Student: The target is a GTP cyclohydrolase 1 type 2 homolog from Bacteroidota: MKIKEIVSALERFAPLPLQDGFDNAGLQIGLTDAEATGALLCLDVTEAVLDEAIALGFNLVVSHHPLIFKGYKSITGKDYVERCMLKAIKNDIVIYSAHTNLDNAEWG

The starting design is a 91-residue minibinder: MSKEDQELFDETFEIALKEISELPDEGYSEEEIKRILQEALLVNFTPEEGEEELKEHIRKYIILQAYGIAADIVLKKFRKKKKKKKKKKNQ

This is the structural model for those sequences.
Amino acid sequence: MKIKEIVSALERFAPLPLQDGFDNAGLQIGLTDAEATGALLCLDVTEAVLDEAIALGFNLVVSHHPLIFKGYKSITGKDYVERCMLKAIKNDIVIYSAHTNLDNAEWG
Amino acid sequence: MSKEDQELFDETFEIALKEISELPDEGYSEEEIKRILQEALLVNFTPEEGEEELKEHIRKYIILQAYGIAADIVLKKFRKKKKKKKKKKNQ
């Protein structure tokens, strides 16, 4: 089964009617034409989750909270998000994040 | 999205909301609640386990979403109560 088939099925699931058009969710990292070897489902993407995926030989990570929540002008490992991006790309791990309305909260 | 998927989500969400709401009452901090949920919601899935593997993957995803949204709601309310109590004390 290809990762794209899993991602397509996830994208057909509608989230709760908490309307939020500003979430940075969905497919965030990786190429989905590869065969799925396994998936880790988690609340948050962390380096520890990615290390476990690498150890298990899994190439898909699905999270509730988005890993990437803003635009990046450079990716040089400056923070945990950039380090997770680099680790996922270097290990051919696809990251899919669920749709959420957290960015529409009172952070402004 | 099927009717069965929506029912699974709704039933799981009610359970999750109840379970997660009990953690502050048991004395856990916000940080401890986040760690407990991160560990408890980490689930793996291998596509080699059978003919219904995609259906099982979607089920696990629905459960993750239900618990994640419930957690977001509980922790947001917990933060608001803490801020209001702090403002009232400072007045």
């Amino acid at each position: 089964m290809k990762i794209k088939e899993i991602v397509s099925a996830l994208e057909r699931f509608a989230p709760l009617p908490l309307q939020d058009g500003f979430d940075n969710a969905g497919l965030q990292i990786g190429l989905t034409d590869a065969e799925a070897t396994g998936a880790l489902l988690c609340l948050d993407v962390t380096e520890a989750v990615l290390d476990e995926a690498i150890a298990l030989g899994f190439n898909l990570v699905v999270s509730h909270h988005p890993l990437i929540f803003k635009g990046y002008k450079s990716i040089t490992g400056k923070d945990y998000v950039e380090r997770c991006m680099l680790k996922a790309i270097k290990n051919d791990i696809v990251i899919y994040s669920a749709h959420t309305n957290l960015d529409n909260a009172e952070w402004g | 999205m099927s009717k069965e998927d929506q029912e699974l989500f709704d039933e799981t969400f009610e359970i999750a909301l109840k379970e997660i709401s009990e953690l502050p009452d048991e004395g856990y901090s916000e940080e401890e609640i986040k760690r407990i949920l991160q560990e408890a919601l980490l689930v793996n899935f291998t596509p080699e386990e059978g003919e219904e593997e995609l259906k099982e993957h979607i089920r696990k995803y629905i459960i993750l979403q239900a618990y994640g949204i419930a957690a977001d709601i509980v922790l947001k309310k917990f933060r608001k109560k803490k801020k209001k109590k702090k403002k009232k004390k400072n007045q």

Where do they meet?

Tutor: The binder's short strand pairs with the target's strand at Ala39 and Leu41. Its third helix crosses a hydrophobic patch around target Ile6, Leu10 and Phe13, then reaches target His64 and His65. All structures and binding effects here are computed estimates, untested by experiment. Each mutant is compared with the baseline, the best design so far.

Student: What is the expected effect of changing binder Gly68 to Asn?

Tutor: It is expected to diminish binding greatly. In the third helix, Gly68 hydrogen-bonds through its backbone to target His64, while the mutant finds no reliable placement. Such a close approach may leave no room for a side chain.

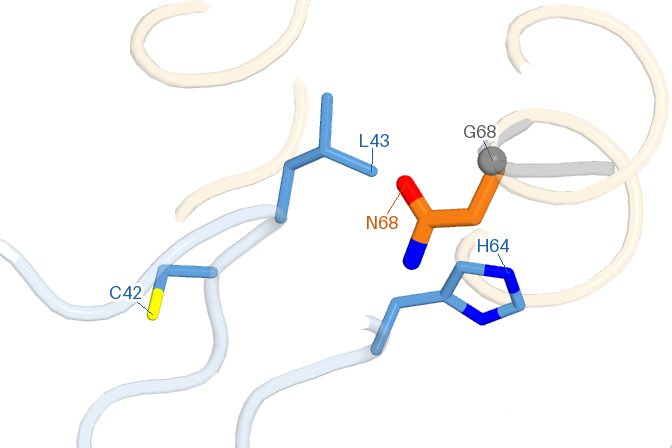
Gly68 to Asn near target Cys42, Leu43 and His64, with the old side chain gray, the new one orange and target residues blue. Only one of the repeated predictions is pictured each time, with dashes for its possible hydrogen bonds; some don't hold up in repeat predictions, and the text doesn't count them.

Student: Is a mutant combining Gln38 to Met, Tyr61 to Phe, Leu64 to Met and Asp72 to Phe worth pursuing?

Tutor: No, it is predicted to bind far worse, with no dependable arrangement. Binder Gln38 hydrogen-bonds to the backbone of target Asp44, and binder Asp72 to target His64 and His65. Their nonpolar replacements are poorly equipped for that, though no single change can be blamed.

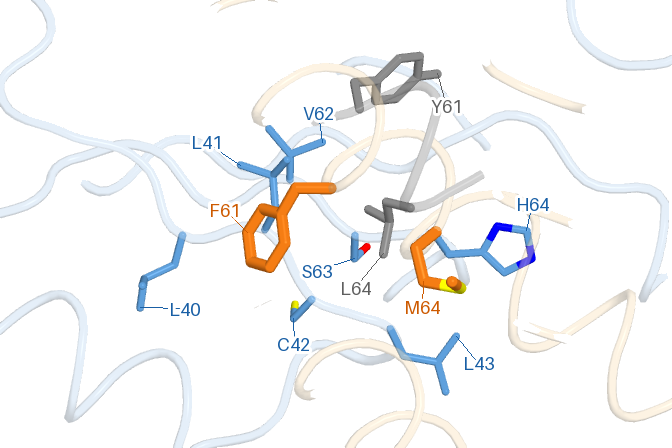
Tyr61 to Phe and Leu64 to Met, overlaid on the earlier pose near target Leu41, Val62 and His64.

Student: Would changing His57 to Phe loosen the grip?

Tutor: No, the predicted grip tightens. On the third helix, histidine touches only target Ile6, whereas phenylalanine also reaches Leu10, Ala39 and Leu41. A nonpolar ring probably suits those greasy surroundings better. Phe57 joins the baseline.

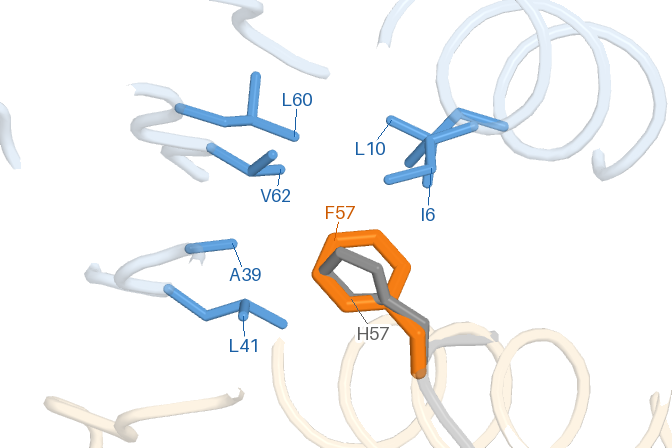
His57 to Phe among target Ile6, Leu10, Ala39 and Leu41.

Student: Judge Leu42 to Phe: does binding drop?

Tutor: Yes, predicted binding drops. Just before the binder's strand, leucine rests on target Leu40. Phenylalanine keeps that contact and adds target Val49 and Glu52, so extra contact is no guarantee of improvement. Perhaps the ring fits awkwardly beside the charged glutamate.

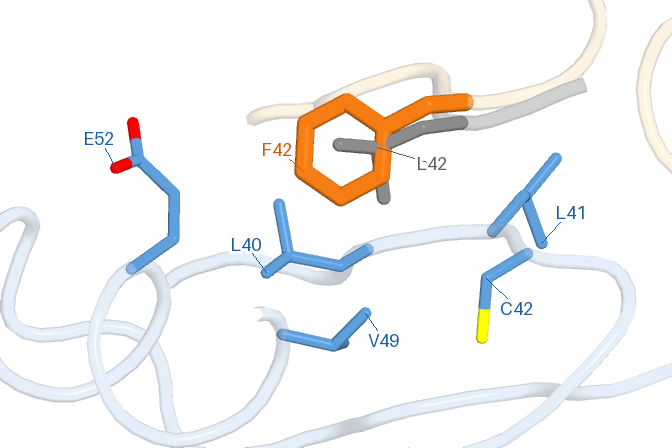
Leu42 to Phe beside target Leu40, Val49 and Glu52.

Student: Is Tyr61 to Asn likely to gain or lose affinity?

Tutor: It is predicted to lose affinity. From the third helix, tyrosine covers target Leu10, Phe13, Leu41, Val62 and Ala98. Asparagine retains only Leu10 and Leu41, and seems too small and polar for this hydrophobic patch.

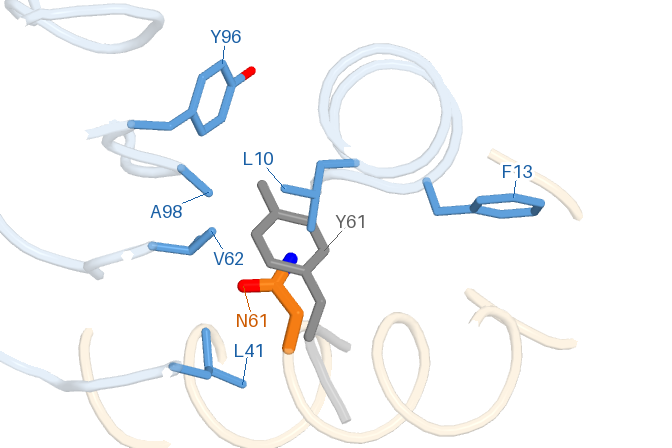
Tyr61 to Asn among target Leu10, Phe13, Leu41, Val62 and Ala98.

Student: Does Phe45 to His improve recognition of the target?

Tutor: Yes, predicted recognition improves. Either residue pairs the binder's strand with target Ala39 through the backbone, so the local contacts don't explain the gain. Elsewhere, binder Phe57 now reaches target Leu60 and Val62, although other contacts disappear. His45 is carried forward.

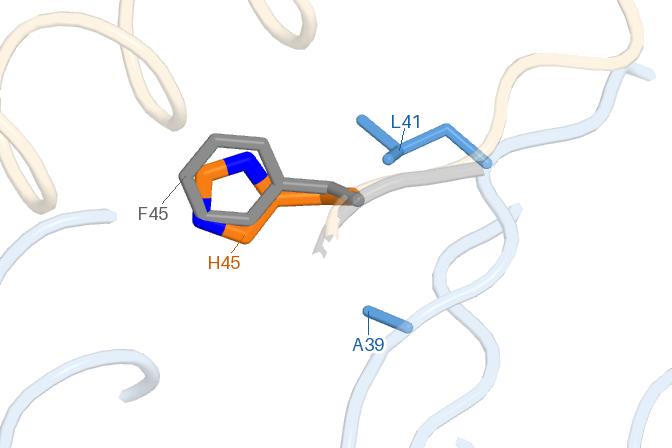
Phe45 to His beside target Ala39 and Leu41.

Student: What should I expect from Phe9 to Leu, Gln38 to Arg, Ile58 to Val and Ile69 to Val together?

Tutor: Essentially no effect on predicted binding. Arg38, in the second helix, trades a hydrogen bond for a salt bridge with target Asp44, and Val58 shifts from target Ala9 to Phe13. Meanwhile, the smaller Leu9 and Val69 let go of target Pro15 and Leu18, respectively. Gains and losses may cancel, and the baseline stays.

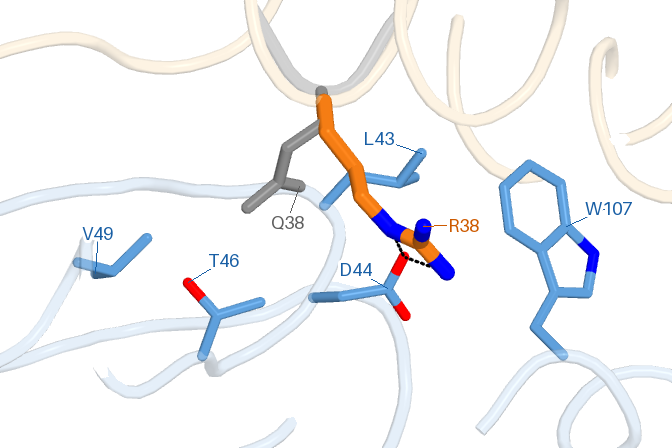
Gln38 to Arg near target Leu43 and Asp44.

Student: Is it worth pursuing Asn44 to Arg, Pro47 to Ile, Glu53 to Asn and Leu64 to Asn together?

Tutor: Yes, this mutant is predicted to bind better. On the binder's strand, Arg44 keeps contact with target Leu40, exchanges Phe58 for Leu56, and forms a salt bridge with Glu52. In the following loop, Ile47 reaches target Ile6 and makes a backbone hydrogen bond to Thr37, plausibly using the amide hydrogen that proline lacks.

Binder Asn53 loses touch with target Met1, and binder Asn64 moves from target Cys42, Ser63 and His64 to Leu41. Credit cannot be divided, and all four changes enter the baseline.

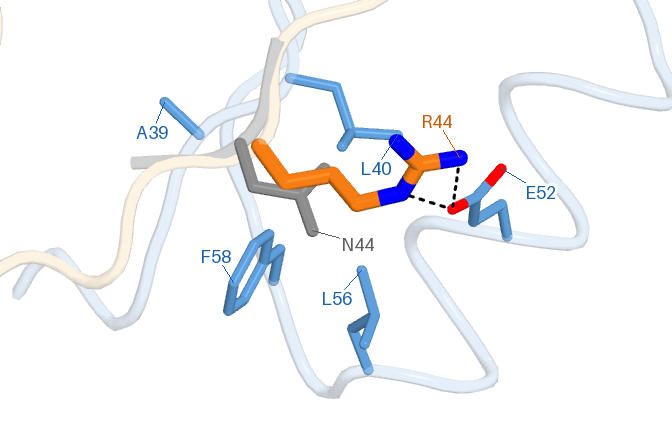
Asn44 to Arg near target Leu40, Glu52, Leu56 and Phe58.

Student: Would Arg44 to Tyr lose grip on the target?

Tutor: Yes, the predicted grip loosens sharply. Tyrosine makes no lasting contact, giving up the salt bridge to target Glu52 and the packing against Leu40 and Leu56. Arginine's flexible stem and charged tip appear to suit this mixed surface better than a rigid ring.

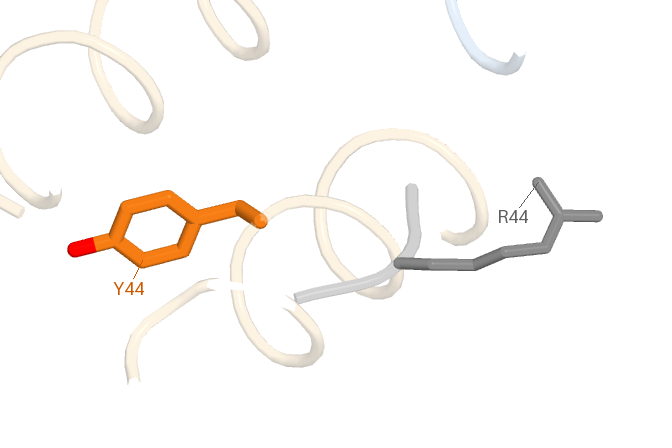
Arg44 to Tyr, with the old binder overlaid on the new pose and no target residue close enough to draw.

Student: Does binding drop with Ile62 to Met, Asn64 to Ile, Gln65 to Trp and Asp72 to His?

Tutor: Yes, predicted binding drops steeply, and no convincing complex emerges. All these changes lie in the third helix. Binder Gln65 hydrogen-bonds to target His64 and the Ala98 backbone, while binder Asp72 engages target His64 and His65. Bulkier rings could disrupt this polar network, but the other changes may contribute.

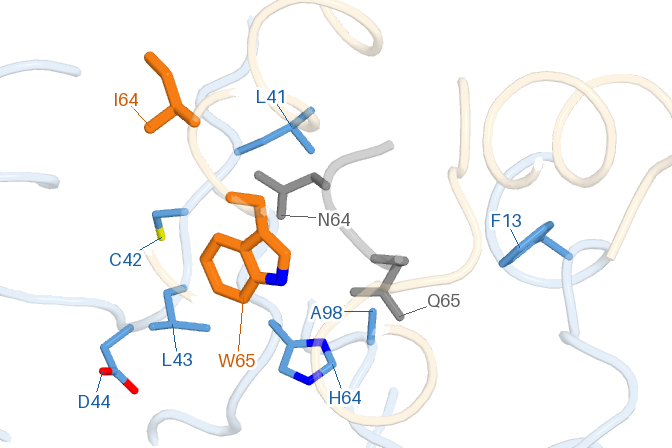
Gln65 to Trp and Asn64 to Ile, overlaid on the earlier pose near target Leu41, His64 and Ala98.

Student: Would Gln38 to Glu, Val43 to Pro, Leu54 to Met and Ile73 to Val together gain or lose affinity?

Tutor: They are predicted to lose a great deal. Binder Pro43 loses valine's backbone hydrogen bond to target Leu41, and binder Glu38, though still hydrogen-bonded, puts negative charge beside target Asp44. Either could hurt. Met54 adds contact with target Ile6, and Val73 keeps target Trp107.

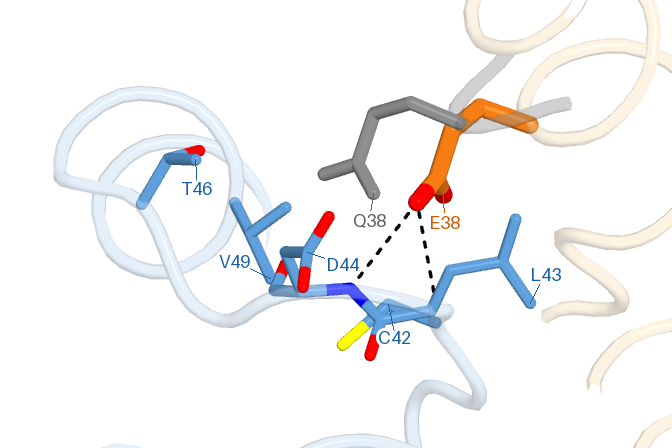
Gln38 to Glu near target Leu43 and Asp44.

Student: Does Leu37 to Lys improve recognition?

Tutor: No, predicted recognition is much worse, with no trustworthy placement. This second-helix leucine only grazes target Leu43, so its contacts don't explain the loss. It might support the binder's own fold.

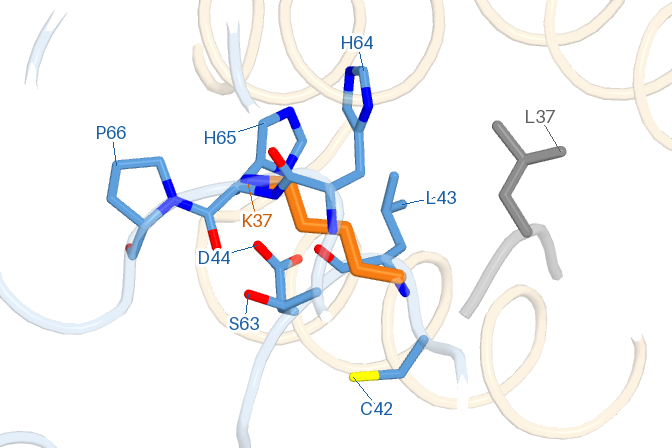
Leu37 to Lys, overlaid on the earlier pose near target Leu43, Asp44 and His64.

Student: What is the expected effect of Tyr61 to Leu?

Tutor: Binding is expected to stay about the same, so tyrosine remains. Leucine gives up target Val62 and Ala98 but holds Leu10, Phe13 and Leu41. Asparagine, on an earlier baseline, also lost Phe13, which suggests that hydrophobic coverage matters more than an aromatic ring.

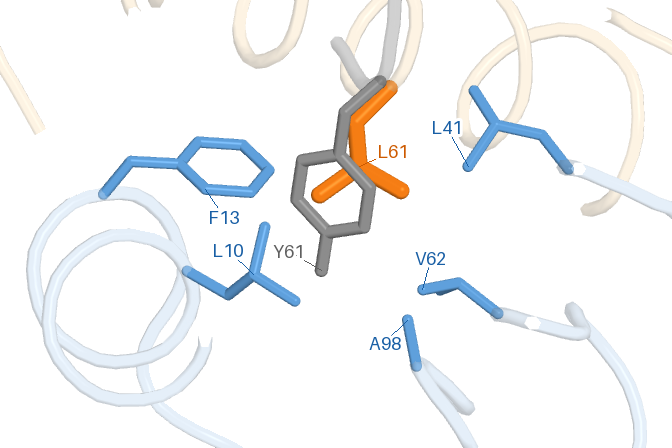
Tyr61 to Leu among target Leu10, Phe13, Leu41, Val62 and Ala98.

Student: Is Phe57 to Leu with Ile62 to Asn, Ile69 to Phe and Ile73 to Thr worth pursuing?

Tutor: No, predicted binding is far worse, and the binder's position becomes uncertain. In the baseline, these third-helix residues cover hydrophobic target residues including Ile6, Phe13, Leu18 and Trp107. Reshaping some and making others polar probably spoils the fit, though their effects cannot be separated.

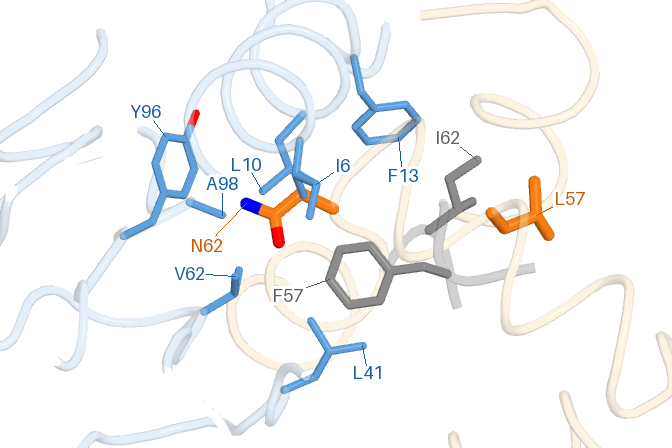
Phe57 to Leu and Ile62 to Asn, overlaid on the earlier pose near target Ile6, Leu10 and Phe13.

Student: Would Arg44 to Ile, Glu49 to Leu, Ile58 to Val and Ile62 to Leu loosen the grip?

Tutor: Yes, the predicted grip loosens greatly. Binder Ile44 cannot bridge to target Glu52, and binder Leu62 slips off target Phe13 as Val58 moves onto it. Binder Leu49 gains loop contacts around target Thr37, but the whole binder shifts, and its Val43 loses the backbone bond to target Leu41. New contacts apparently fail to make up for the old ones.

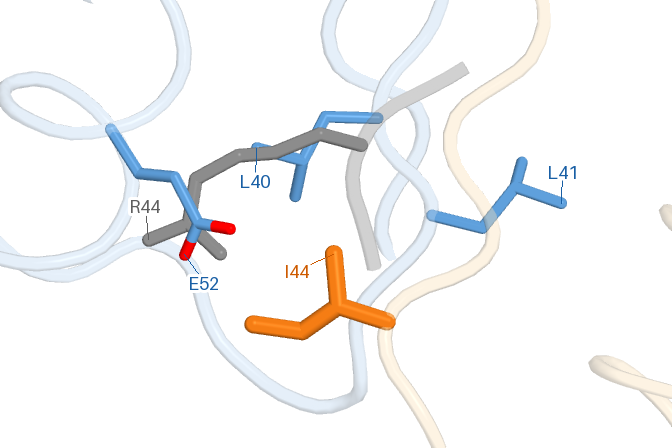
Arg44 to Ile near target Leu40, Leu41 and Glu52, with the old binder overlaid on the new pose.

Student: Judge Ile73 to Lys: does binding drop?

Tutor: No, predicted binding holds roughly steady. Far along the third helix, isoleucine lies against target Trp107, while lysine makes no persistent contact. That contact seems dispensable, but the baseline keeps isoleucine.

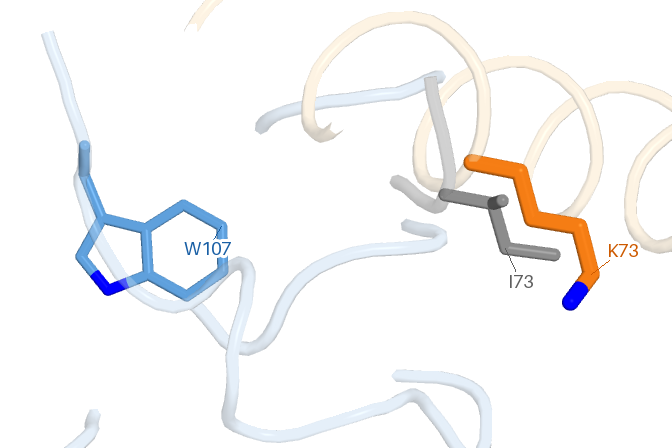
Ile73 to Lys beside target Trp107.

Student: Is Ile47 to Phe likely to gain or lose affinity?

Tutor: Likely neither; predicted affinity holds, and Ile47 stays. Phenylalanine preserves the backbone bond to target Thr37 and the contacts with Ile6, Ala36 and Gly38, while adding Ala39 and Leu60. The extra bulk seems tolerated without helping.

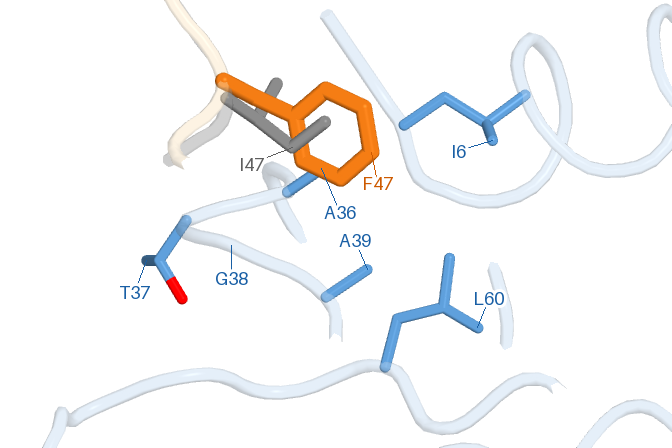
Ile47 to Phe near target Ile6, Thr37, Ala39 and Leu60.

Student: Which design is best overall?

Tutor: The one carrying Arg44, His45, Ile47, Asn53, Phe57 and Asn64. It is predicted to bind far better than the start, with a confidently modeled interface.

Its sequence is: MSKEDQELFDETFEIALKEISELPDEGYSEEEIKRILQEALLVRHTIEEGEENLKEFIRKYIINQAYGIAADIVLKKFRKKKKKKKKKKNQ

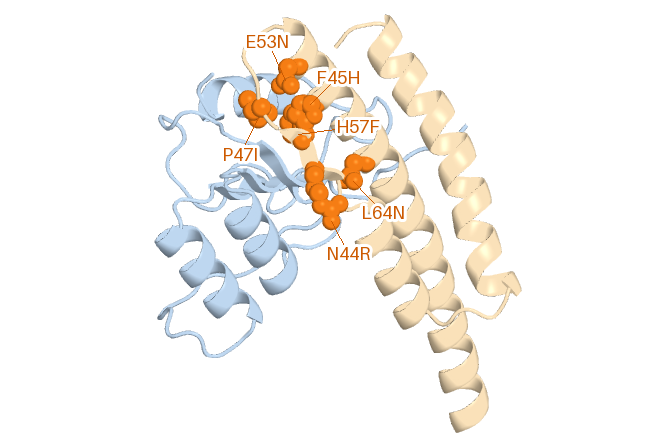
The final complex, with the target pale blue, the binder pale orange and side chains that differ from the start as orange spheres.

Student: What does this target want from a binder?

Tutor: The predictions favor backbone pairing from binder positions 43, 45 and 47 to target Leu41, Ala39 and Thr37, with histidine at 45 and arginine at 44 facing target Glu52. Over the target's hydrophobic patch, they favor phenylalanine at binder position 57 and tyrosine or leucine at 61. Near target His64, they favor glycine at binder position 68 and, less certainly, the polar Gln65 and Asp72. Binder positions 47 and 73 allow some variety.

They argue against asparagine at binder position 61 or 68, phenylalanine at 42, tyrosine at 44 and lysine at 37. Proline in the pairing strand and negative charge beside target Asp44 also look risky, although that evidence comes only from combined changes.